Side-chain replacements in a nanobody against a YwqK family antitoxin

The surface this nanobody covers is built mostly from strands and loops, with aromatic and aliphatic side chains lying among charged ones. It belongs to the target, a toxin-antitoxin system YwqK family antitoxin from Bacteroidota, possibly a single domain of that protein. Every structure and binding effect described here is computed, and none is measured.

The target sequence is MLKRMLYLSLMIVFTFNSLSAQKNEVEYKRLTEREKGIYYFNESLYSGSCFENYPNGQKGMEGAFKNGKRDGVWTWYYENGAKKRETVYCEGKIQGVSKIWYKNGNERFK

The starting binder sequence is EVQLVESGGGLVQPGGSLRLSCAASGSISSLLLMAWYRQAPGKGRELVAGIFSTGTTEYADSVKGRFTISRDNAKNTLYLQMNSLRPEDTAVYYCAFEGEEGSPYDDPYYWGQGTLVTVSS

Predicted structure:
């Protein structure tokens, strides 16, 4: 009995930790920009991953939000899967120089 | 809503200089890049110079040291000073403004109609 109760307790903890470690991910069109550069999901400032695909299913865009603002590396793609643009955000503001490419994979600035 | 009008193109001899201007009108909100592109006869359109929203400038290798991009925010005008011009610089030059936001198939590019630069004897 004691070992079964401990096992069930550990199983619950592991299941709980597994569920709580689940990544937030929302399609961009499901977000609402209520103020310039500030995004909500279901009435709350959004924190988590974001993506959008072309109609052909190819990844078109991906990035993350923190407290409703773009944060970290954002990547846009062409329909053929090649990178189009890579921009770093901090608290919704662009940081540094964005990398941009032609559709053939060559950088637009060398 | 954004309109871009280039000017300053023309015929110039090799070694000469030209200054291109791009006047922007309308509402410009979240810009990533203000840039000059060019398209030579029979070739694809290529990036020449750009100013990112951070203020950082970048140039294509073929024009480094000869061309200078700048902007006047009070006049909403982008400039390209072109020095030491070569016949290979002959092209239609386009001004382009790119926004920072959107889904992958929203293209916030705004383009001018182009100004012709001919470098010939």
């Amino acid at each position: 009995m004691l070992k079964r109760m401990l096992y069930l307790s550990l199983m619950i903890v592991f299941t709980f930790n597994s569920l709580s470690a689940q990544k937030n991910e929302v399609e961009y069109k499901r977000l609402t920009e209520r103020e310039k550069g500030i995004y909500y999901f279901n009435e709350s400032l959004y924190s988590g991953s974001c993506f959008e695909n072309y109609p052909n299913g190819q990844k078109g865009m991906e990035g993350a939000f923190k407290n409703g603002k773009r944060d970290g590396v954002w990547t846009w793609y062409y329909e053929n899967g090649a990178k189009k643009r890579e921009t770093v955000y901090c608290e919704g503001k662009i940081q540094g120089v964005s990398k941009i490419w032609y559709k053939n994979g060559n950088e637009r600035f060398k | 809503e954004v309109q871009l009008v280039e000017s300053g193109g023309g015929l110039v001899q090799p070694g000469g200089s030209l200054r291109l201007s791009c006047a922007a009108s309308g509402s410009i909100s979240s810009l990533l890049l203000m840039a000059w592109y060019r398209q030579a006869p029979g070739k694809g359109r290529e990036l020449v110079a750009g100013i990112f929203s951070t203020g950082t400038t970048e140039y294509a290798d073929s024009v480094k040291g000869r061309f200078t991009i700048s902007r006047d925010n009070a006049k909403n005008t982008l400039y390209l000073q072109m020095n030491s011009l070569r016949p290979e610089d002959t092209a239609v030059y386009y001004c382009a403004f790119e926004g920072e936001e959107g889904s992958p198939y929203d293209d916030p590019y705004y383009w001018g109609q182009g100004t012709l630069v001919t470098v010939s004897s």

Residues are numbered sequentially along each chain, not by an antibody scheme. Each variant is made from the running best, initially the starting design.

Leu33, in the binder's CDR1, only grazes the target's Ile100. Is the p.Leu33Val variant predicted to bind more tightly or more loosely than the running best? More loosely, and it is set aside. No reliable binding pose emerges. So light a contact does not explain the loss, though leucine may help support the binder's own loops.

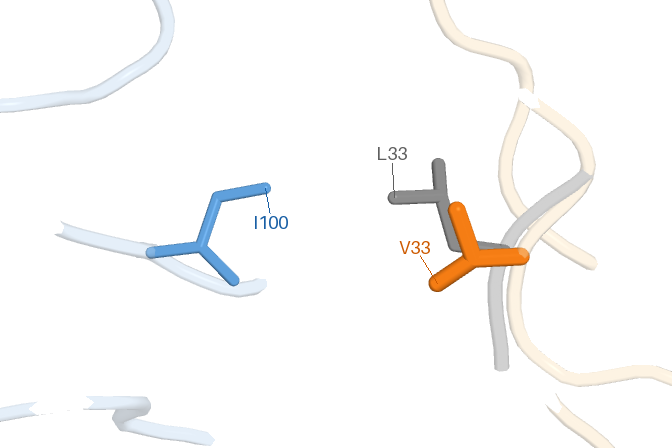
The p.Leu33Val variant, laid onto the earlier design's pose near target Ile100, with the old side chain gray, the new one orange and target residues blue. Here and below, any dashes link polar atoms that lie close in one sampled model; the text counts only contacts that most of the models share.

Tyr109, in the binder's CDR3, hydrogen-bonds to the target's Arg108. Should we expect p.Tyr109Met to bind worse than the running best? No, it is expected to bind better and becomes the running best. Methionine barely reaches Arg108, but binder Glu100 gains a salt bridge to target Arg85 and a hydrogen bond to target Tyr89, while losing its backbone bond to Arg85 and its packing on target Ile94. The backbone of binder Ser29 also bonds to target Lys36. The benefit may come from the loops resettling rather than from methionine's own contact.

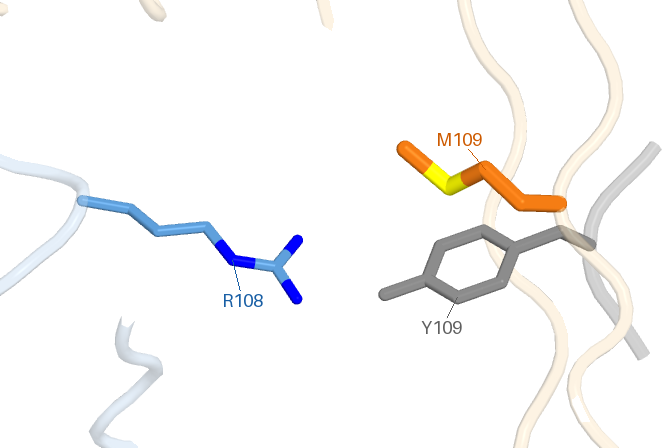
The p.Tyr109Met replacement beside target Arg108.

The binder's Phe52, in CDR2, rests on target Val97, Ser98 and Phe109, while the backbone of its Gly102, in CDR3, hydrogen-bonds to target Tyr28. How does p.Phe52Asp with p.Gly102Gln stack up against the running best in predicted binding? Far behind, with no dependable pose, and both are dropped. Aspartate brings a charge to a largely hydrophobic patch, and glutamine restricts a backbone that glycine leaves flexible. Either could be responsible.

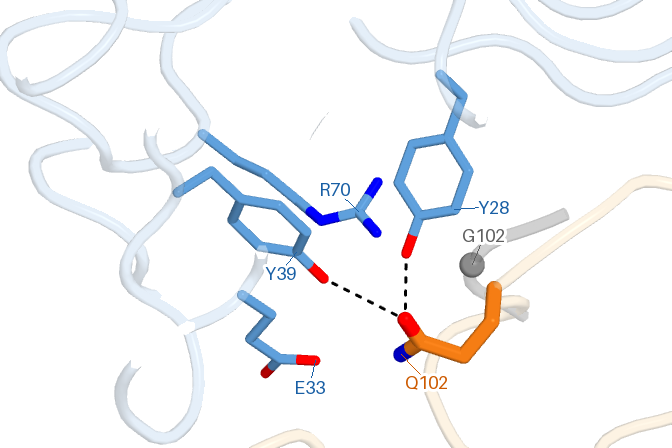
The p.Gly102Gln replacement with target Tyr28, Glu33, Tyr39 and Arg70.

Ser53, in the binder's CDR2, just brushes the target's Ile94. Does p.Ser53Tyr make modelled binding tighter or looser? Much looser, so serine stays. The variant cannot be placed on the target with confidence. A plausible inference is that this part of the loop has no room for an aromatic ring.

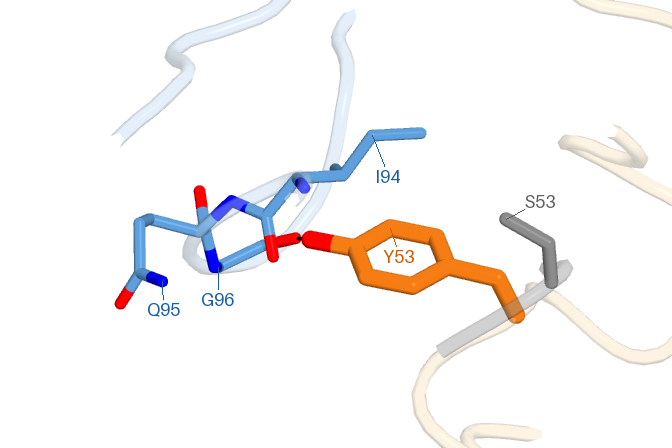
The p.Ser53Tyr replacement near target Ile94, Gln95 and Gly96.

The binder's Leu32, in CDR1, lies against target Arg85, and its Pro104, in CDR3, against target Glu52, Tyr54, Gly60 and Met61. Should p.Leu32Phe with p.Pro104Asn bind worse than the running best? No, the prediction is better binding, and both are carried forward. Phe32 keeps Arg85 and adds target Ser98 and Ile100, while Asn104 trades proline's packing for a backbone hydrogen bond to Glu52. Binder Ser29 loses its bond to target Lys36, and binder Thr56 and Glu101 ease away from target Val97 and Lys84, respectively. The broader ring may fill its site more completely, but neither replacement can take the credit alone.

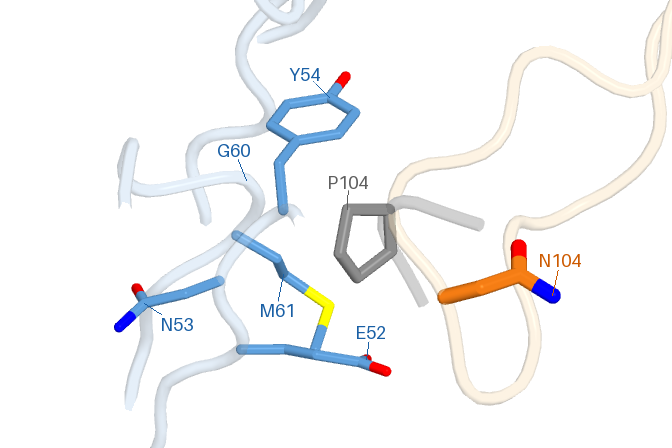
The p.Pro104Asn replacement with target Glu52, Asn53, Tyr54, Gly60 and Met61.

Thr56, in the binder's CDR2, now makes only glancing contact with target Val97. Where does p.Thr56Ile stand against the running best in computed binding? Ahead, and it takes over as the running best. Isoleucine packs against both Gly96 and Val97 of the target. It keeps threonine's branched shape but is longer and has no hydroxyl, which probably suits this nonpolar spot.

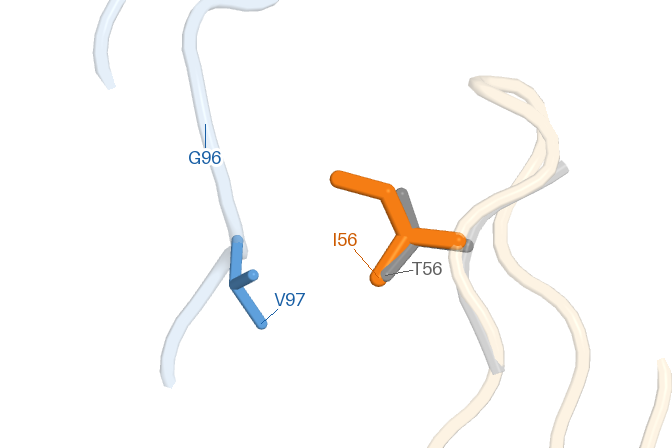
The p.Thr56Ile replacement beside target Gly96 and Val97.

With binder Ile56 settled on target Gly96 and Val97, is p.Ile56Glu predicted to be a tighter or a looser binder? Looser, so isoleucine remains. Glutamate still reaches Val97 but loses Gly96 and forms no salt bridge. The sequence of threonine, isoleucine and glutamate suggests that this position rewards a hydrophobic surface and offers little to a polar group.

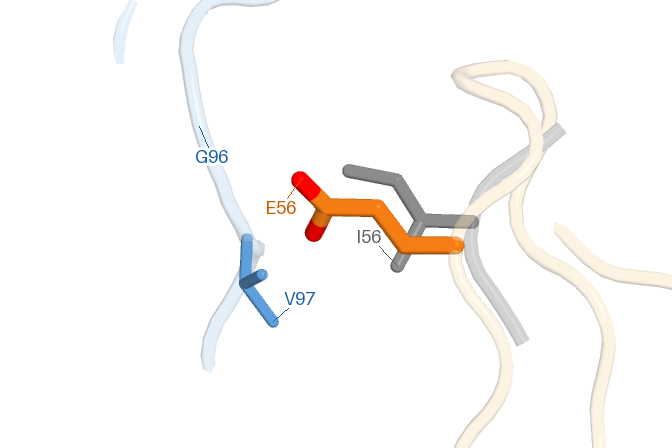
The p.Ile56Glu replacement beside target Gly96 and Val97.

Gly50, in the binder's CDR2, sits at the edge of contact with the target's Phe109. Is p.Gly50Met expected to bind worse than the running best? Yes, far worse, and it is discarded. The modelling finds no convincing pose. Glycine has no side chain, and the space it leaves may be what lets the target's ring approach, so methionine would probably get in the way.

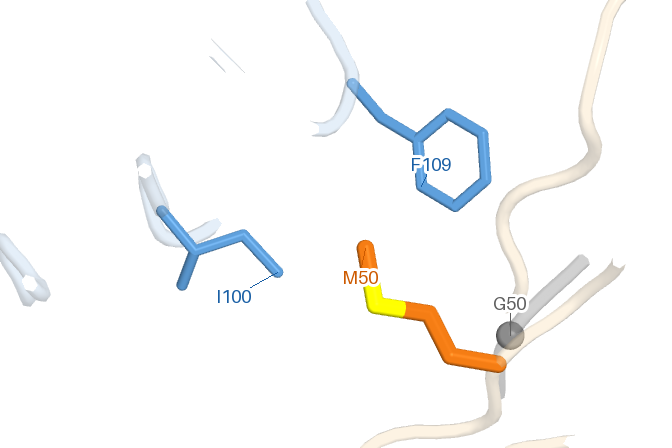
The p.Gly50Met replacement near target Ile100 and Phe109.

The binder's Glu58, in CDR2, leans on target Val97 and Phe109. How does p.Glu58Tyr compare with the running best in predicted binding? It falls far behind and is not kept. Tyrosine retains Phe109 and hydrogen-bonds to the backbone of target Lys110, and binder Leu33 now meets Phe109 too, but the Val97 contact goes. These contacts hardly explain so large a drop. Losing a negative charge near the target's Arg108 and Lys110 may contribute.

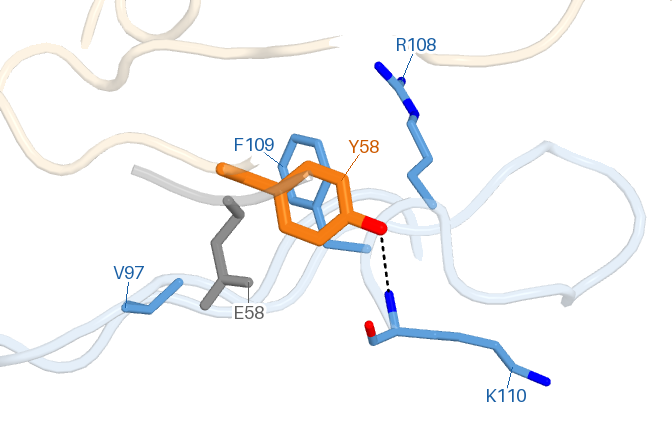
The p.Glu58Tyr replacement with target Val97, Arg108, Phe109 and Lys110.

Binder Gly50 skims target Phe109, and binder Asn104 in the running best nestles against target Glu52, Tyr54 and Gly60. Is modelled binding tighter or looser with p.Gly50Ala and p.Asn104Trp together? Looser, and neither is retained. Alanine packs on Phe109, while tryptophan leaves asparagine's partners for target Met61 and Trp76, and binder Tyr105 loses target Pro55. The large ring may displace CDR3, or even a methyl group may crowd position 50. The pair cannot distinguish these explanations.

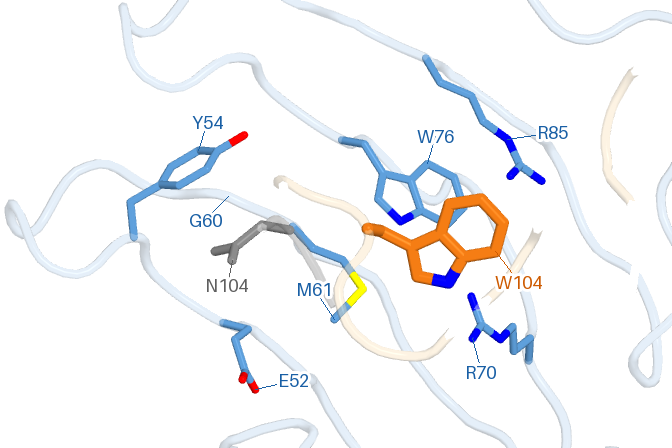
The p.Asn104Trp replacement with target Glu52, Tyr54, Gly60, Met61, Arg70, Trp76 and Arg85.

The binder's Phe32 spans target Arg85, Ile94, Ser98 and Ile100 in the running best. Should we expect p.Phe32Pro to bind worse? Yes, much worse, so phenylalanine is kept. No trustworthy pose is found. Proline is probably too short to bridge these residues, and its constrained backbone may also reshape CDR1.

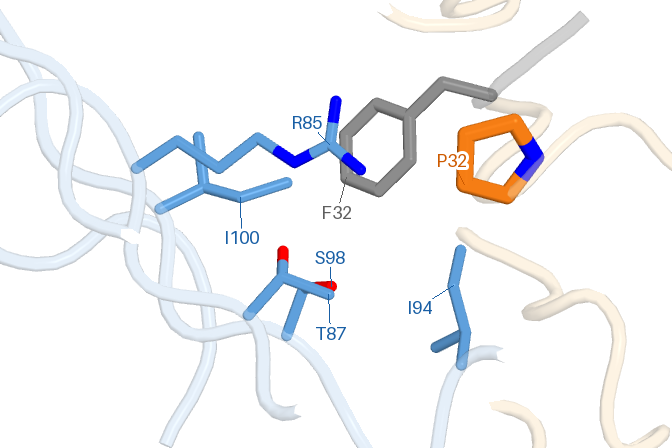
The p.Phe32Pro replacement with target Arg85, Thr87, Ile94, Ser98 and Ile100.

Binder Glu58 touches target Val97 and Phe109, and binder Glu98, in CDR3, forms a salt bridge with target Arg108. How does p.Glu58Arg with p.Glu98Leu stack up in computed binding? Far behind the running best, with an uncertain pose, and both are left out. One replacement reverses a charge near a basic stretch of the target, and the other removes Arg108's salt-bridge partner. Both plausibly hurt, but their shares are unknown.

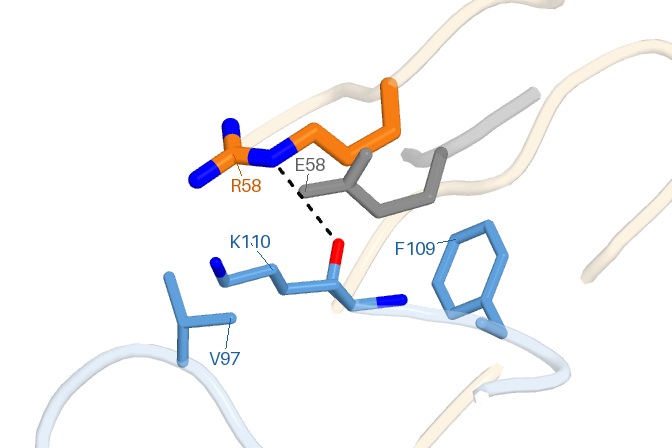
The p.Glu58Arg replacement near target Val97, Phe109 and Lys110.

In the running best, binder Phe52 lies against target Val97, Ile100 and Phe109. Is p.Phe52Leu predicted to bind more tightly or more loosely? Far more loosely, and it is not adopted. Leucine holds Ile100 and Phe109 but loses Val97. Binder Leu33 and Ile56 pick up Phe109, and binder Glu58 gains a salt bridge to target Arg108. However, the binder's framework gives up the hydrogen bond from Tyr37 to Arg108, along with Leu47's packing on Arg108 and its backbone bond to target Tyr102. The smaller side chain seems to let the interface shift at the framework's expense.

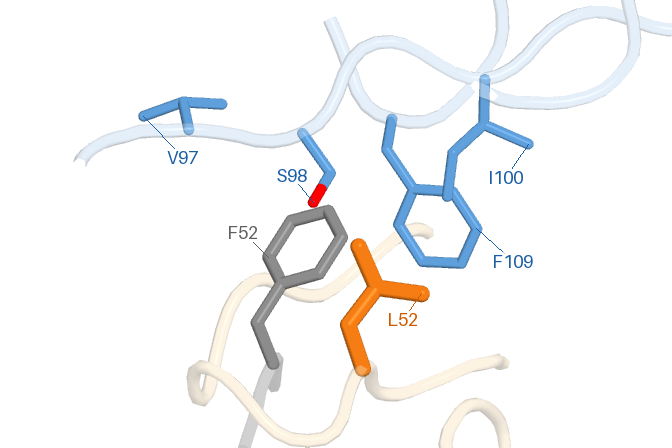
The p.Phe52Leu replacement with target Val97, Ser98, Ile100 and Phe109.

Binder Phe32 covers target Arg85, Ile94, Ser98 and Ile100. Should p.Phe32Thr bind worse than the running best? Yes, the prediction is far worse, and phenylalanine stays. The variant has no well-supported pose. Threonine lacks proline's backbone ring yet also fares badly, which suggests that this site needs the reach and hydrophobic bulk that leucine and phenylalanine supply.

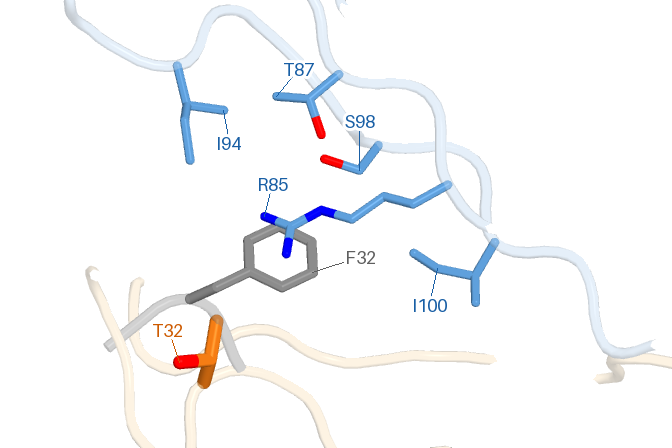
The p.Phe32Thr replacement with target Arg85, Thr87, Ile94, Ser98 and Ile100.

Binder Phe52 contacts target Val97, Ile100 and Phe109. Where does p.Phe52Ile rank against the running best in modelled binding? Far behind, without a credible pose, so it is passed over. Since both leucine and isoleucine fall short, hydrophobicity alone appears insufficient. The site probably needs the size and flat face of an aromatic ring.

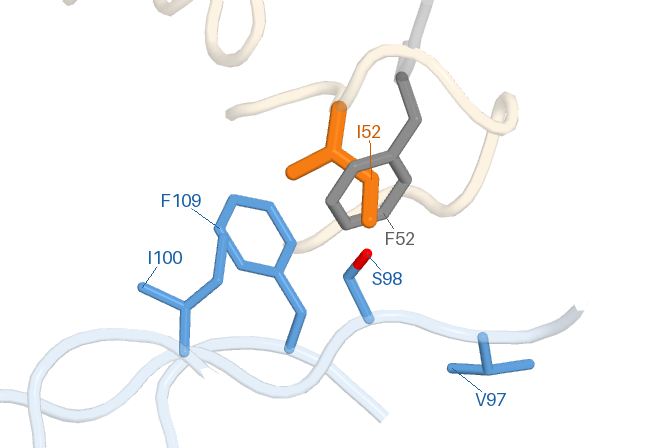
The p.Phe52Ile replacement with target Val97, Ser98, Ile100 and Phe109.

Ser103, in the binder's CDR3, sits against target Tyr28. Is p.Ser103Leu expected to be a tighter or a looser binder than the running best? Looser, so serine is retained. Leucine packs on target Glu52 instead, and neighbouring binder Asn104 loses its contacts with target Glu52, Tyr54 and Gly60. The bulkier side chain seems to push its neighbour off the surface.

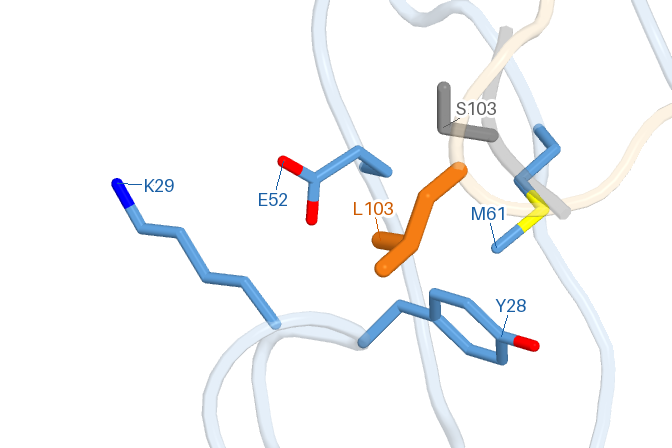
The p.Ser103Leu replacement with target Tyr28, Lys29, Glu52 and Met61.

The best design overall carries p.Leu32Phe, p.Thr56Ile, p.Pro104Asn and p.Tyr109Met. It is predicted to bind far better than the starting design, and its interface is modelled with confidence.

Its sequence is EVQLVESGGGLVQPGGSLRLSCAASGSISSLFLMAWYRQAPGKGRELVAGIFSTGITEYADSVKGRFTISRDNAKNTLYLQMNSLRPEDTAVYYCAFEGEEGSNYDDPMYWGQGTLVTVSS

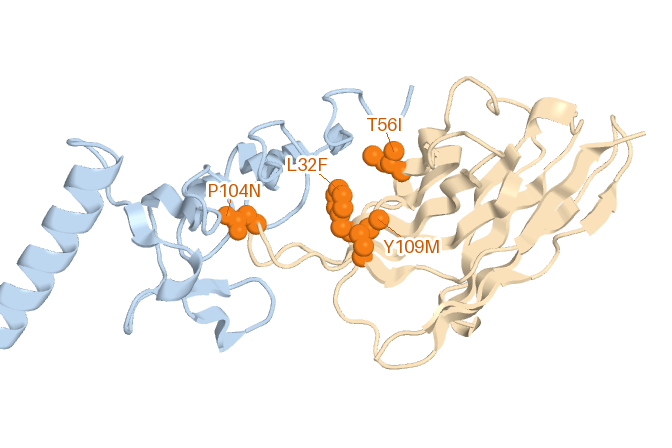
The whole final complex, with the target pale blue, the binder pale orange and the side chains that differ from the start as orange spheres.

The predictions favor a binder that covers the target's Ile94, Val97, Ile100 and Phe109 with well-fitted hydrophobic side chains: phenylalanine at binder positions 32 and 52, isoleucine at 56 and leucine at 33. Around this patch, the favored design places binder Glu98, Glu100 and Glu101 in salt bridges with target Arg108, Arg85 and Lys84, respectively, although none of these pairings is tested alone. It keeps glutamate at binder position 58, and framework Tyr37 and Leu47 against target Arg108. Methionine is preferred to tyrosine at binder position 109, probably for indirect reasons, and binder Asn104 and Tyr105 cover target Glu52 and Tyr54.

The predictions also favor small residues at binder positions 50, 53 and 103, where a faint or modest contact does not appear to mean spare room. They argue against adding bulk there, shrinking either phenylalanine, putting a negative charge at binder position 56, or giving up the acidic side chains near the target's Arg108 and Lys110.